The target was a ribosomal protein/NADH dehydrogenase domain-containing protein from Endogonaceae, possibly a single domain of it.

Target sequence: MSKTALLERLTTGLGATKINPSVRKVSLVYSFKGKHNCMGAKHFRRRNLPRLRYANPSVEFIVTKSQVETIVPTLTIEFADETKKVFEVPRMRSEAICRQLLEVAAAESM

Starting minibinder sequence (67 residues): SDSHFSPEEREIIQEYRKILLAVYLDVAPKAKSPEEAAIIARQFADYGQEEIKELKEELEAARKANQ

The two are predicted to dock like this:
Amino acid sequence: MSKTALLERLTTGLGATKINPSVRKVSLVYSFKGKHNCMGAKHFRRRNLPRLRYANPSVEFIVTKSQVETIVPTLTIEFADETKKVFEVPRMRSEAICRQLLEVAAAESM
Amino acid sequence: SDSHFSPEEREIIQEYRKILLAVYLDVAPKAKSPEEAAIIARQFADYGQEEIKELKEELEAARKANQ
């Protein structure tokens, strides 16, 4: 893969967009033993998350991998006013997880 | 260790590491704060590790297909 191809991957596709500046932190928890429940979360970390990090360098994106097989994979969005929105994402496809984040982060809780 | 990769395969891996580093070096100076610089550095470290893992898996798969 060339440098140009890598930059194209990071700047295009789902997640390659600025999110609301009120978002301070996004946390993802999933289990590396979670099989089908966590497959979408693993793909989200690999595919969408790099685009989000690249487009939103002021936002902290934290990934926690758990040993607990039965953990429910969870996406947490923390805003600058310290409010949090928590979404359980078991068996969700990576695209659905990313769209959930973008819907919450772009909509700006009116 | 990567001792089971051929010299040619190791060169492919090393070339990709250089590409990943080059992309990081292009964007790191654009950081607007020390916090942003740290986030960019962490982003590329995590991403680069996954990319190298995927490349190694692809090389192993290609070797088996040629047997």

All structures and binding outcomes below were computed, not measured.

Should E50Y be adopted, the target was predicted to be held more weakly. Binder E50, in helix 2, had made no persistent contact, whereas the tyrosine lay against target R46. The new contact apparently did not make up for losing an acidic group near a basic stretch of the target. The starting design remained the parent sequence.

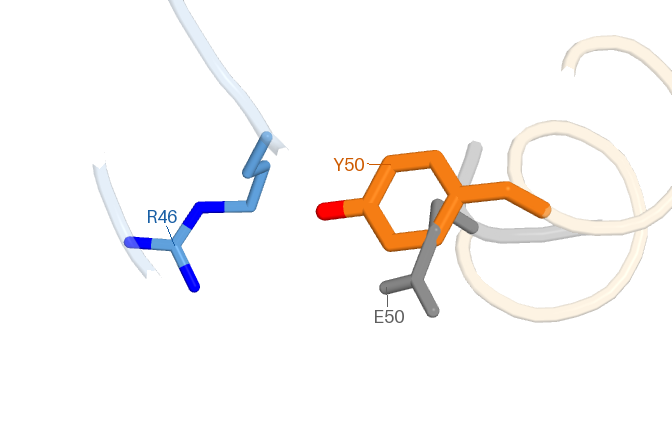
E50Y near target R46, with the old side chain in gray, the new one in orange and target residues in blue. Here and below, any dashes link polar atoms that lie close in one sampled model; the text counts only contacts that most of the models share.

For A22N, the prediction was a probable loss in affinity, and the mutation was dropped. Both alanine and asparagine at this helix 1 position touched target K3, so the contacts did not explain the loss. Asparagine's poor helix propensity may have contributed.

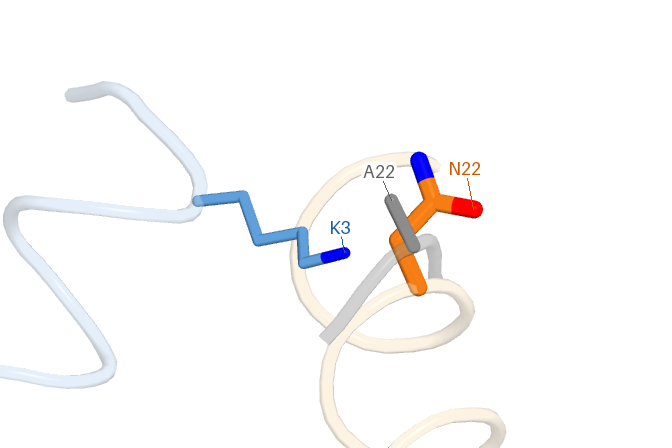
A22N beside target K3.

With A22E, the binder was predicted to rank alongside the parent sequence, which was kept. Glutamate rested against target K3 as alanine had, forming no salt bridge despite its opposite charge. It suits a helix better than asparagine does, which may be why it was tolerated.

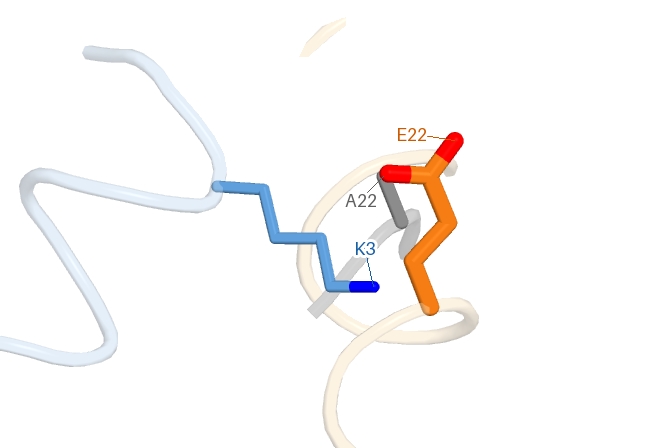
A22E beside target K3.

The predicted effect of E50D on binding was favorable. Where glutamate had found no lasting partner, aspartate formed a salt bridge with target R45 and lay against R46. In this setting, the shorter side chain seemed to place its charge better against the two helical arginines. This variant became the parent sequence.

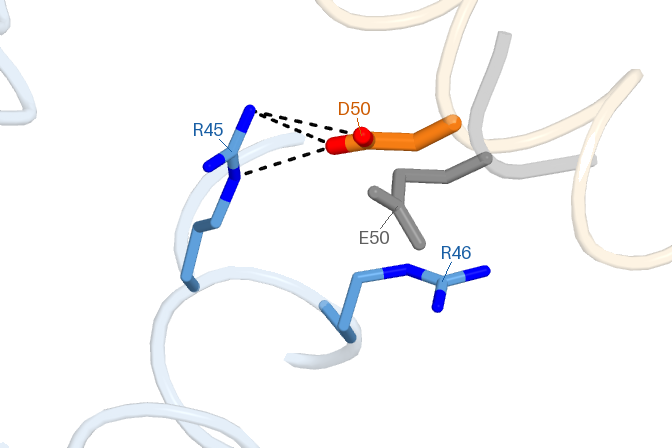
E50D with target R45 and R46.

The Y47F variant's modelled binding paralleled that of the parent sequence, and tyrosine was retained. Either ring, projecting from binder helix 2, sat against target L6, L10 and P50, although binder L20 lost contact with L6 in the variant. This nonpolar patch appeared to make use of the ring and have little need for the hydroxyl.

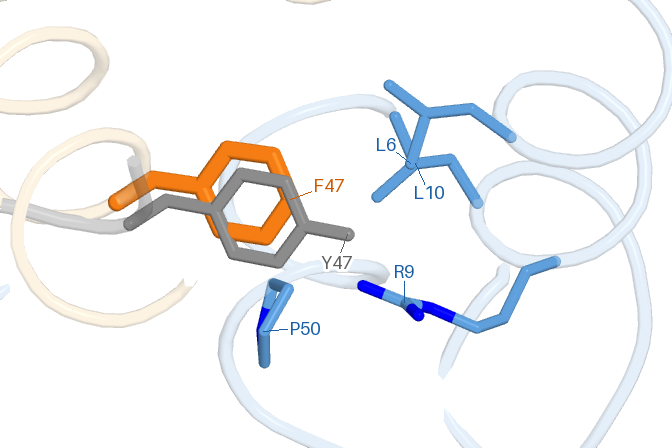
Y47F with target L6, R9, L10 and P50.

The Q43N form of the binder was predicted to grip the target more tightly. In helix 2, glutamine had leaned on target R53 and hydrogen-bonded to the backbone of F61. Asparagine kept the F61 bond and added hydrogen bonds to R53 and to the backbone of P57 and V59. The shorter amide evidently fitted where a target loop runs into a strand and leaves backbone groups available. Elsewhere, binder I19, V23 and V27 gained contacts with target L6, Y54 and P57, respectively, while binder L20 and E36 lost contacts and binder D46 lost its salt bridge to target R53. Q43N was carried forward.

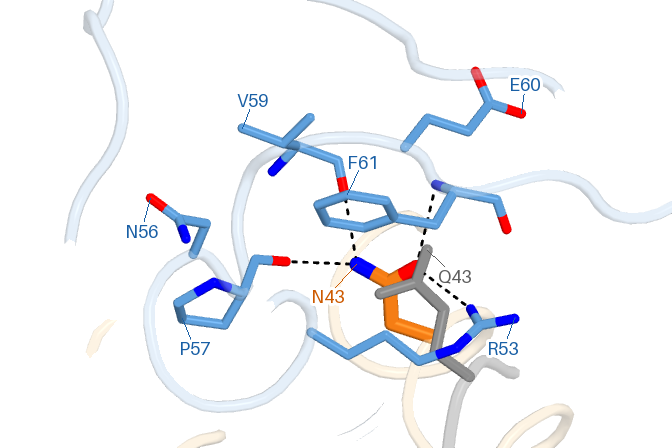
Q43N with target R53, N56, P57, V59, E60 and F61.

Were I39T adopted, the target was expected to be held more weakly, so isoleucine stayed. Both residues at this helix 2 position touched target S58 and E60. The contact partners alone did not account for the loss, but the smaller, more polar threonine probably buried less nonpolar surface.

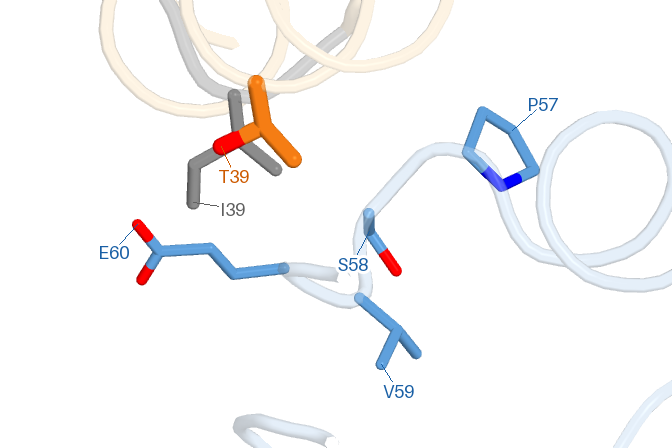
I39T with target P57, S58, V59 and E60.

For Y16R with E54D, the calculations pointed to a probable gain in affinity. In binder helix 1, R16 kept the tyrosine's contact with target M1 but brought a like charge close to R9. In helix 2, D54 formed a salt bridge with target R45 and touched R46, where glutamate had lacked a regular partner. Binder D50 stayed against R45 but moved its salt bridge to target K65, and binder K53 no longer approached that lysine. Binder V23 lost contact with target L6. Better charge pairing was a plausible explanation, although neither mutation was tested alone. Both entered the parent sequence.

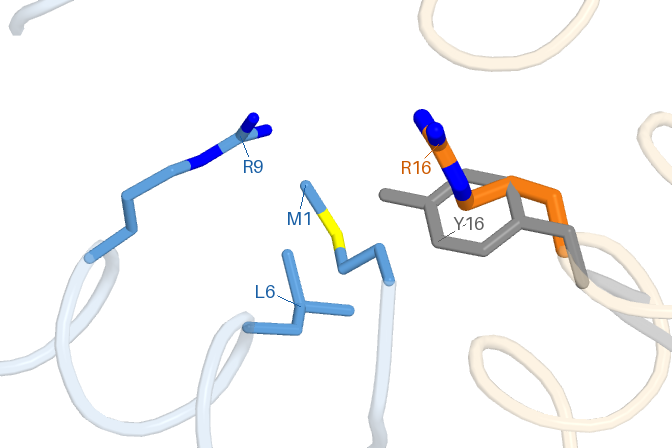
Y16R with target M1, L6 and R9.

With the reversion N43Q, the binder was predicted to rank below the parent sequence. Glutamine still hydrogen-bonded to target R53 and the F61 backbone, and lay against E60 and F61, but the backbone bonds to P57 and V59 disappeared. So did the salt bridge from binder E51 to target R9. This supported the inference that side-chain length mattered here, and N43 was kept.

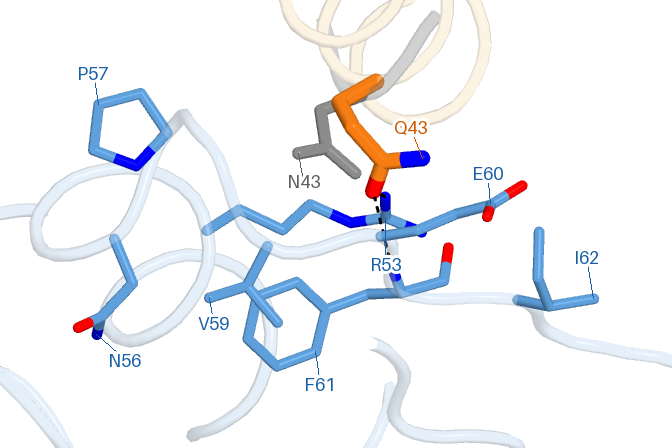
N43Q with target R53, N56, P57, V59, E60, F61 and I62.

The computed effect of D46V on binding was detrimental, and it was not adopted. Binder D46, in helix 2, had only grazed target R53 and F61. Valine settled against R53, and binder E57 gained a salt bridge with target R46, so the contacts offered no clear reason for the loss. Removing a negative charge near R53, or placing a β-branched residue in a helix, may have been costly.

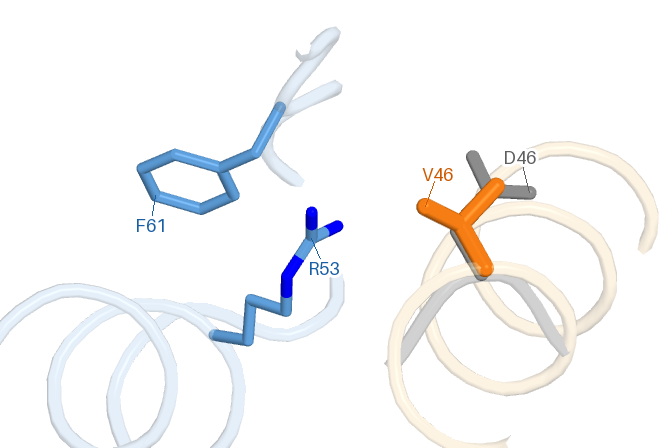
D46V with target R53 and F61.

The predicted binding of the A22Q/E58M variant matched that of the parent sequence, and neither mutation was kept. Glutamine touched target K3 as alanine had. In binder helix 2, E58 had brushed target R46, while methionine made no sustained contact. Unless their effects cancelled, both mutations mattered little.

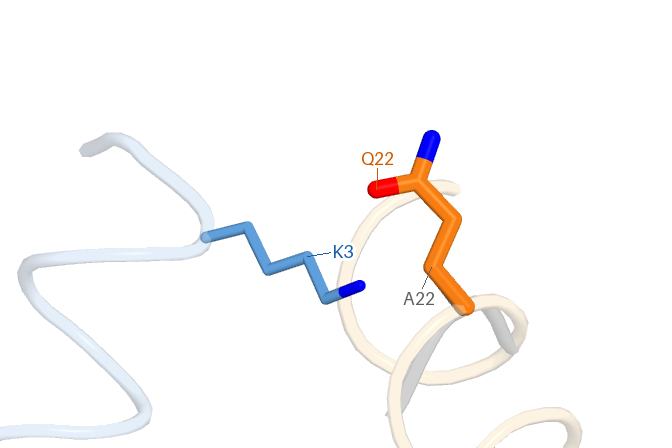
A22Q beside target K3.

The R16L form of the binder was expected to grip the target just as tightly, and R16 stayed. Leucine removed the like charge near target R9 but made only glancing contact with M1. Arginine thus appeared dispensable, hinting that the earlier paired gain owed more to E54D, though loss of the tyrosine could also have contributed.

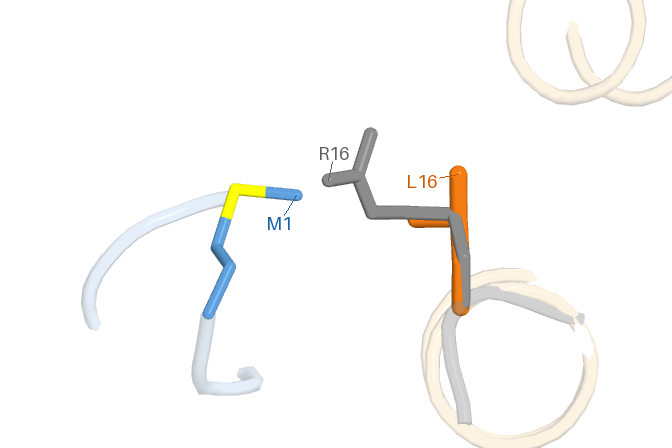
R16L beside target M1.

Should I39F be adopted, the target was predicted to be held far more weakly. Phenylalanine kept the contact with target E60 but not with S58. Binder V27 lost contact with target P57, N43 lost its hydrogen bond to that residue's backbone, and F44 came away from target Y54. New contacts from binder V23 to target L6 and from N43 to R53 did not compensate. The ring was probably too bulky to let helix 2 seat against the loop, and the variant was discarded.

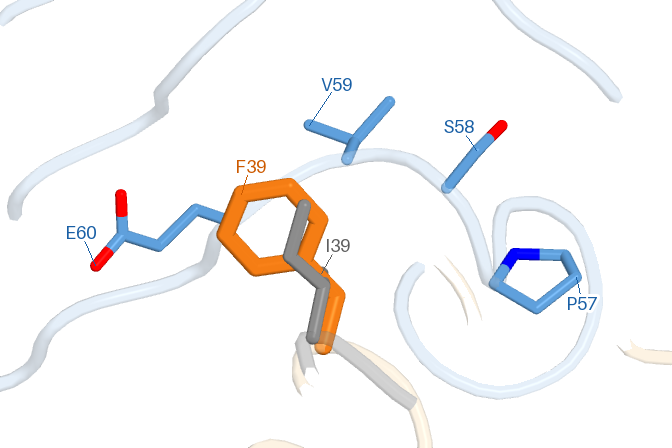
I39F with target P57, S58, V59 and E60.

For I39T with F44I, the prediction was a probable large loss in affinity, and both were rejected. In the parent sequence, binder I39 had touched target S58 and E60, and F44, also in helix 2, had lain against target Y54. The variant could not be placed reliably on the target, so its contacts were unknown. I39T alone had been less damaging in an earlier background, suggesting that losing the F44 ring added to the harm.

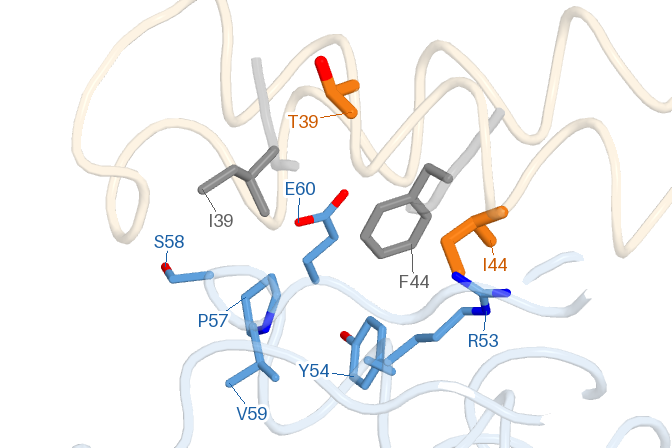
F44I and I39T, with the variant laid onto the earlier design's pose, near target R53, Y54, P57, S58, V59 and E60.

With F44Y, the binder was predicted to rank far below the parent sequence, and phenylalanine was retained. Its contact with target Y54 gave way to marginal contacts with R53 and Y54. Binder R16 also lost target M1, although V23 regained L6 and D50 regained its salt bridge with R45. The site seemed to need a plain aromatic ring, perhaps lacking room or a partner for a hydroxyl.

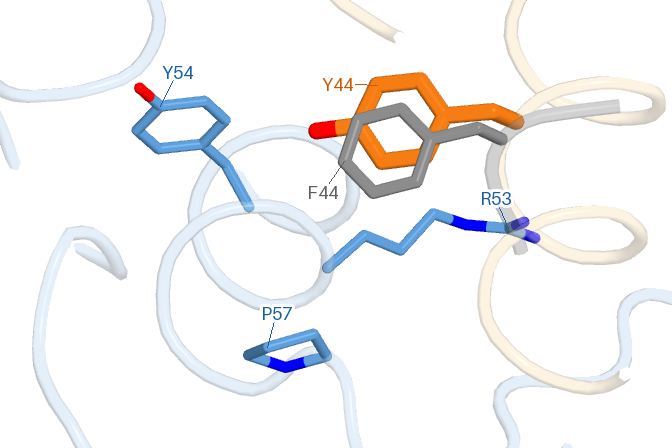
F44Y with target R53, Y54 and P57.

The modelled effect of V23Y on binding was strongly detrimental. Valine, in binder helix 1, had fitted against target L7 and Y54. Tyrosine touched L10 and Y54 instead, and binder F44 lost its own contact with Y54. The larger side chain probably crowded this shared nonpolar site, and V23 was kept.

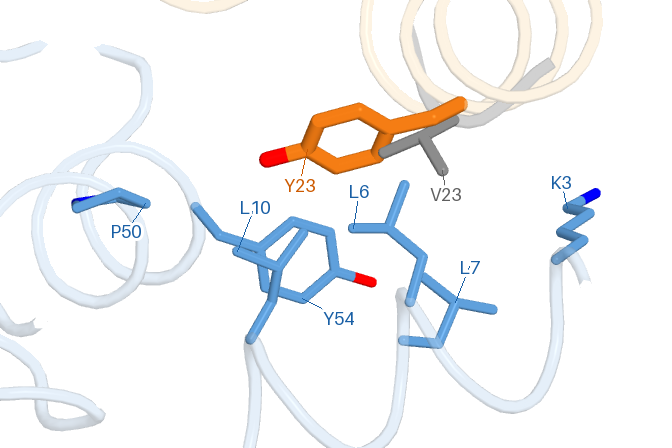
V23Y with target K3, L6, L7, L10, P50 and Y54.

The predicted binding of the L20V/I40E variant fell far short of the parent sequence's, and it was set aside. Binder L20, in helix 1, had only skimmed target L6, while I40, in helix 2, had rested on target P57. No dependable bound arrangement emerged for the variant. A charge against the proline was a plausible cause, but shortening L20 might also have disturbed the binder's fold, and the two were not separated.

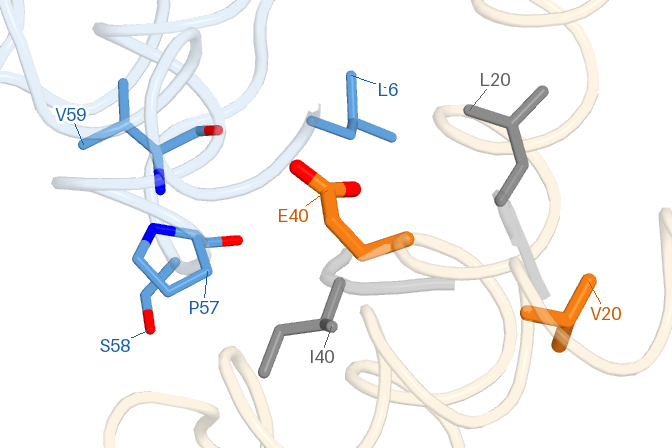
I40E and L20V, with the variant laid onto the earlier design's pose, near target L6, P57, S58 and V59.

The D50E form of the binder was predicted to grip the target about as tightly, so aspartate remained. Glutamate kept the contact with target R45 and the salt bridge to K65, and added a salt bridge to R45, but binder K53 again approached the like-charged K65. Aspartate's earlier advantage therefore seemed to depend on context, possibly fading once binder D54 also engaged R45.

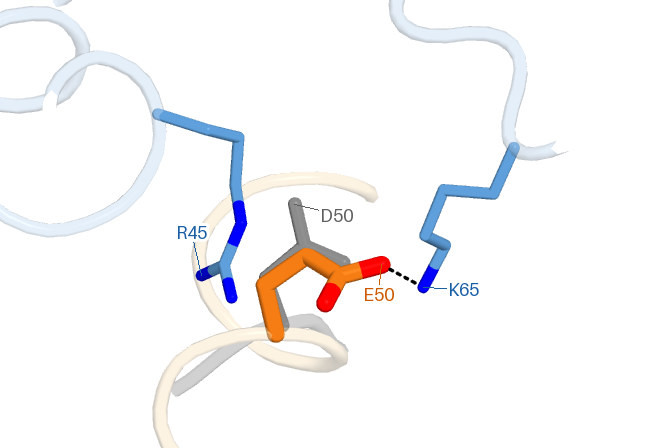
D50E with target R45 and K65.

Were E15W and A22D adopted together, the target was expected to be held far more weakly. In binder helix 1, E15 had grazed target M1, whereas tryptophan lay against L6, and D22 turned alanine's contact with K3 into a salt bridge. The binder shifted on the target, however. Its R16 left target M1 and R9, and I19 left S2, while E36 and I39 met target P57 and I40 met Y54. The bulky tryptophan or the helix-destabilizing aspartate could have been responsible, and neither was kept.

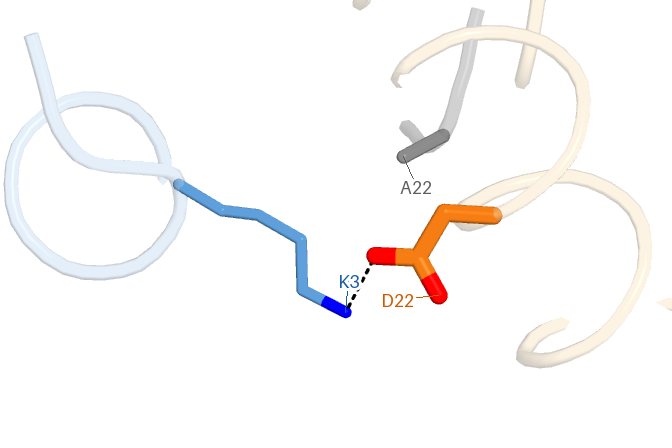
A22D beside target K3.

The best design overall carried Y16R, Q43N, E50D and E54D. It was predicted to bind far better than the starting design, with a confidently modelled interface.

Final sequence: SDSHFSPEEREIIQERRKILLAVYLDVAPKAKSPEEAAIIARNFADYGQDEIKDLKEELEAARKANQ

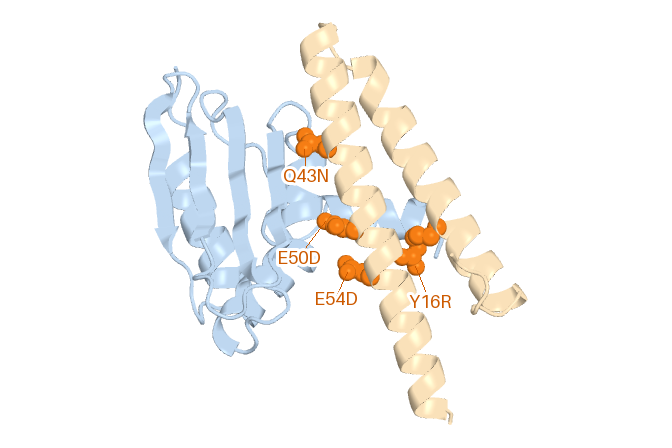
The final complex, with the target in pale blue, the binder in pale orange and side chains that differ from the start as orange spheres.

The predictions favored a closely fitted nonpolar center: a small aliphatic residue at binder position 23 against target L7 and Y54, phenylalanine at 44 against Y54, and isoleucine at 39 against S58 and E60. Either tyrosine or phenylalanine at 47 covered target L10 and P50. Binder I19, V27 and I40 completed this surface, though none was varied alone. The clearest polar preference was for asparagine at 43, hydrogen-bonding to target R53 and the backbone of P57, V59 and F61.

Around this center, the predictions favored acidic residues facing the target's basic ones, namely aspartate or glutamate at binder position 50 and probably aspartate at 54, near target R45, R46 and K65, with aspartate retained at 46. Salt bridges from binder D26, R42 and E51 to target K3, E60 and R9, respectively, were present but not tested directly. Position 16 accepted arginine or leucine, and 22 accepted alanine, glutamate and apparently glutamine. The models disfavored aromatic bulk at 23, 39 and 50, threonine at 39, glutamine at 43, a hydroxyl at 44, valine at 46 and asparagine at 22. Added contacts did not in themselves improve predicted binding, and the variants that disrupted contacts around target Y54 and P57 were among the poorest.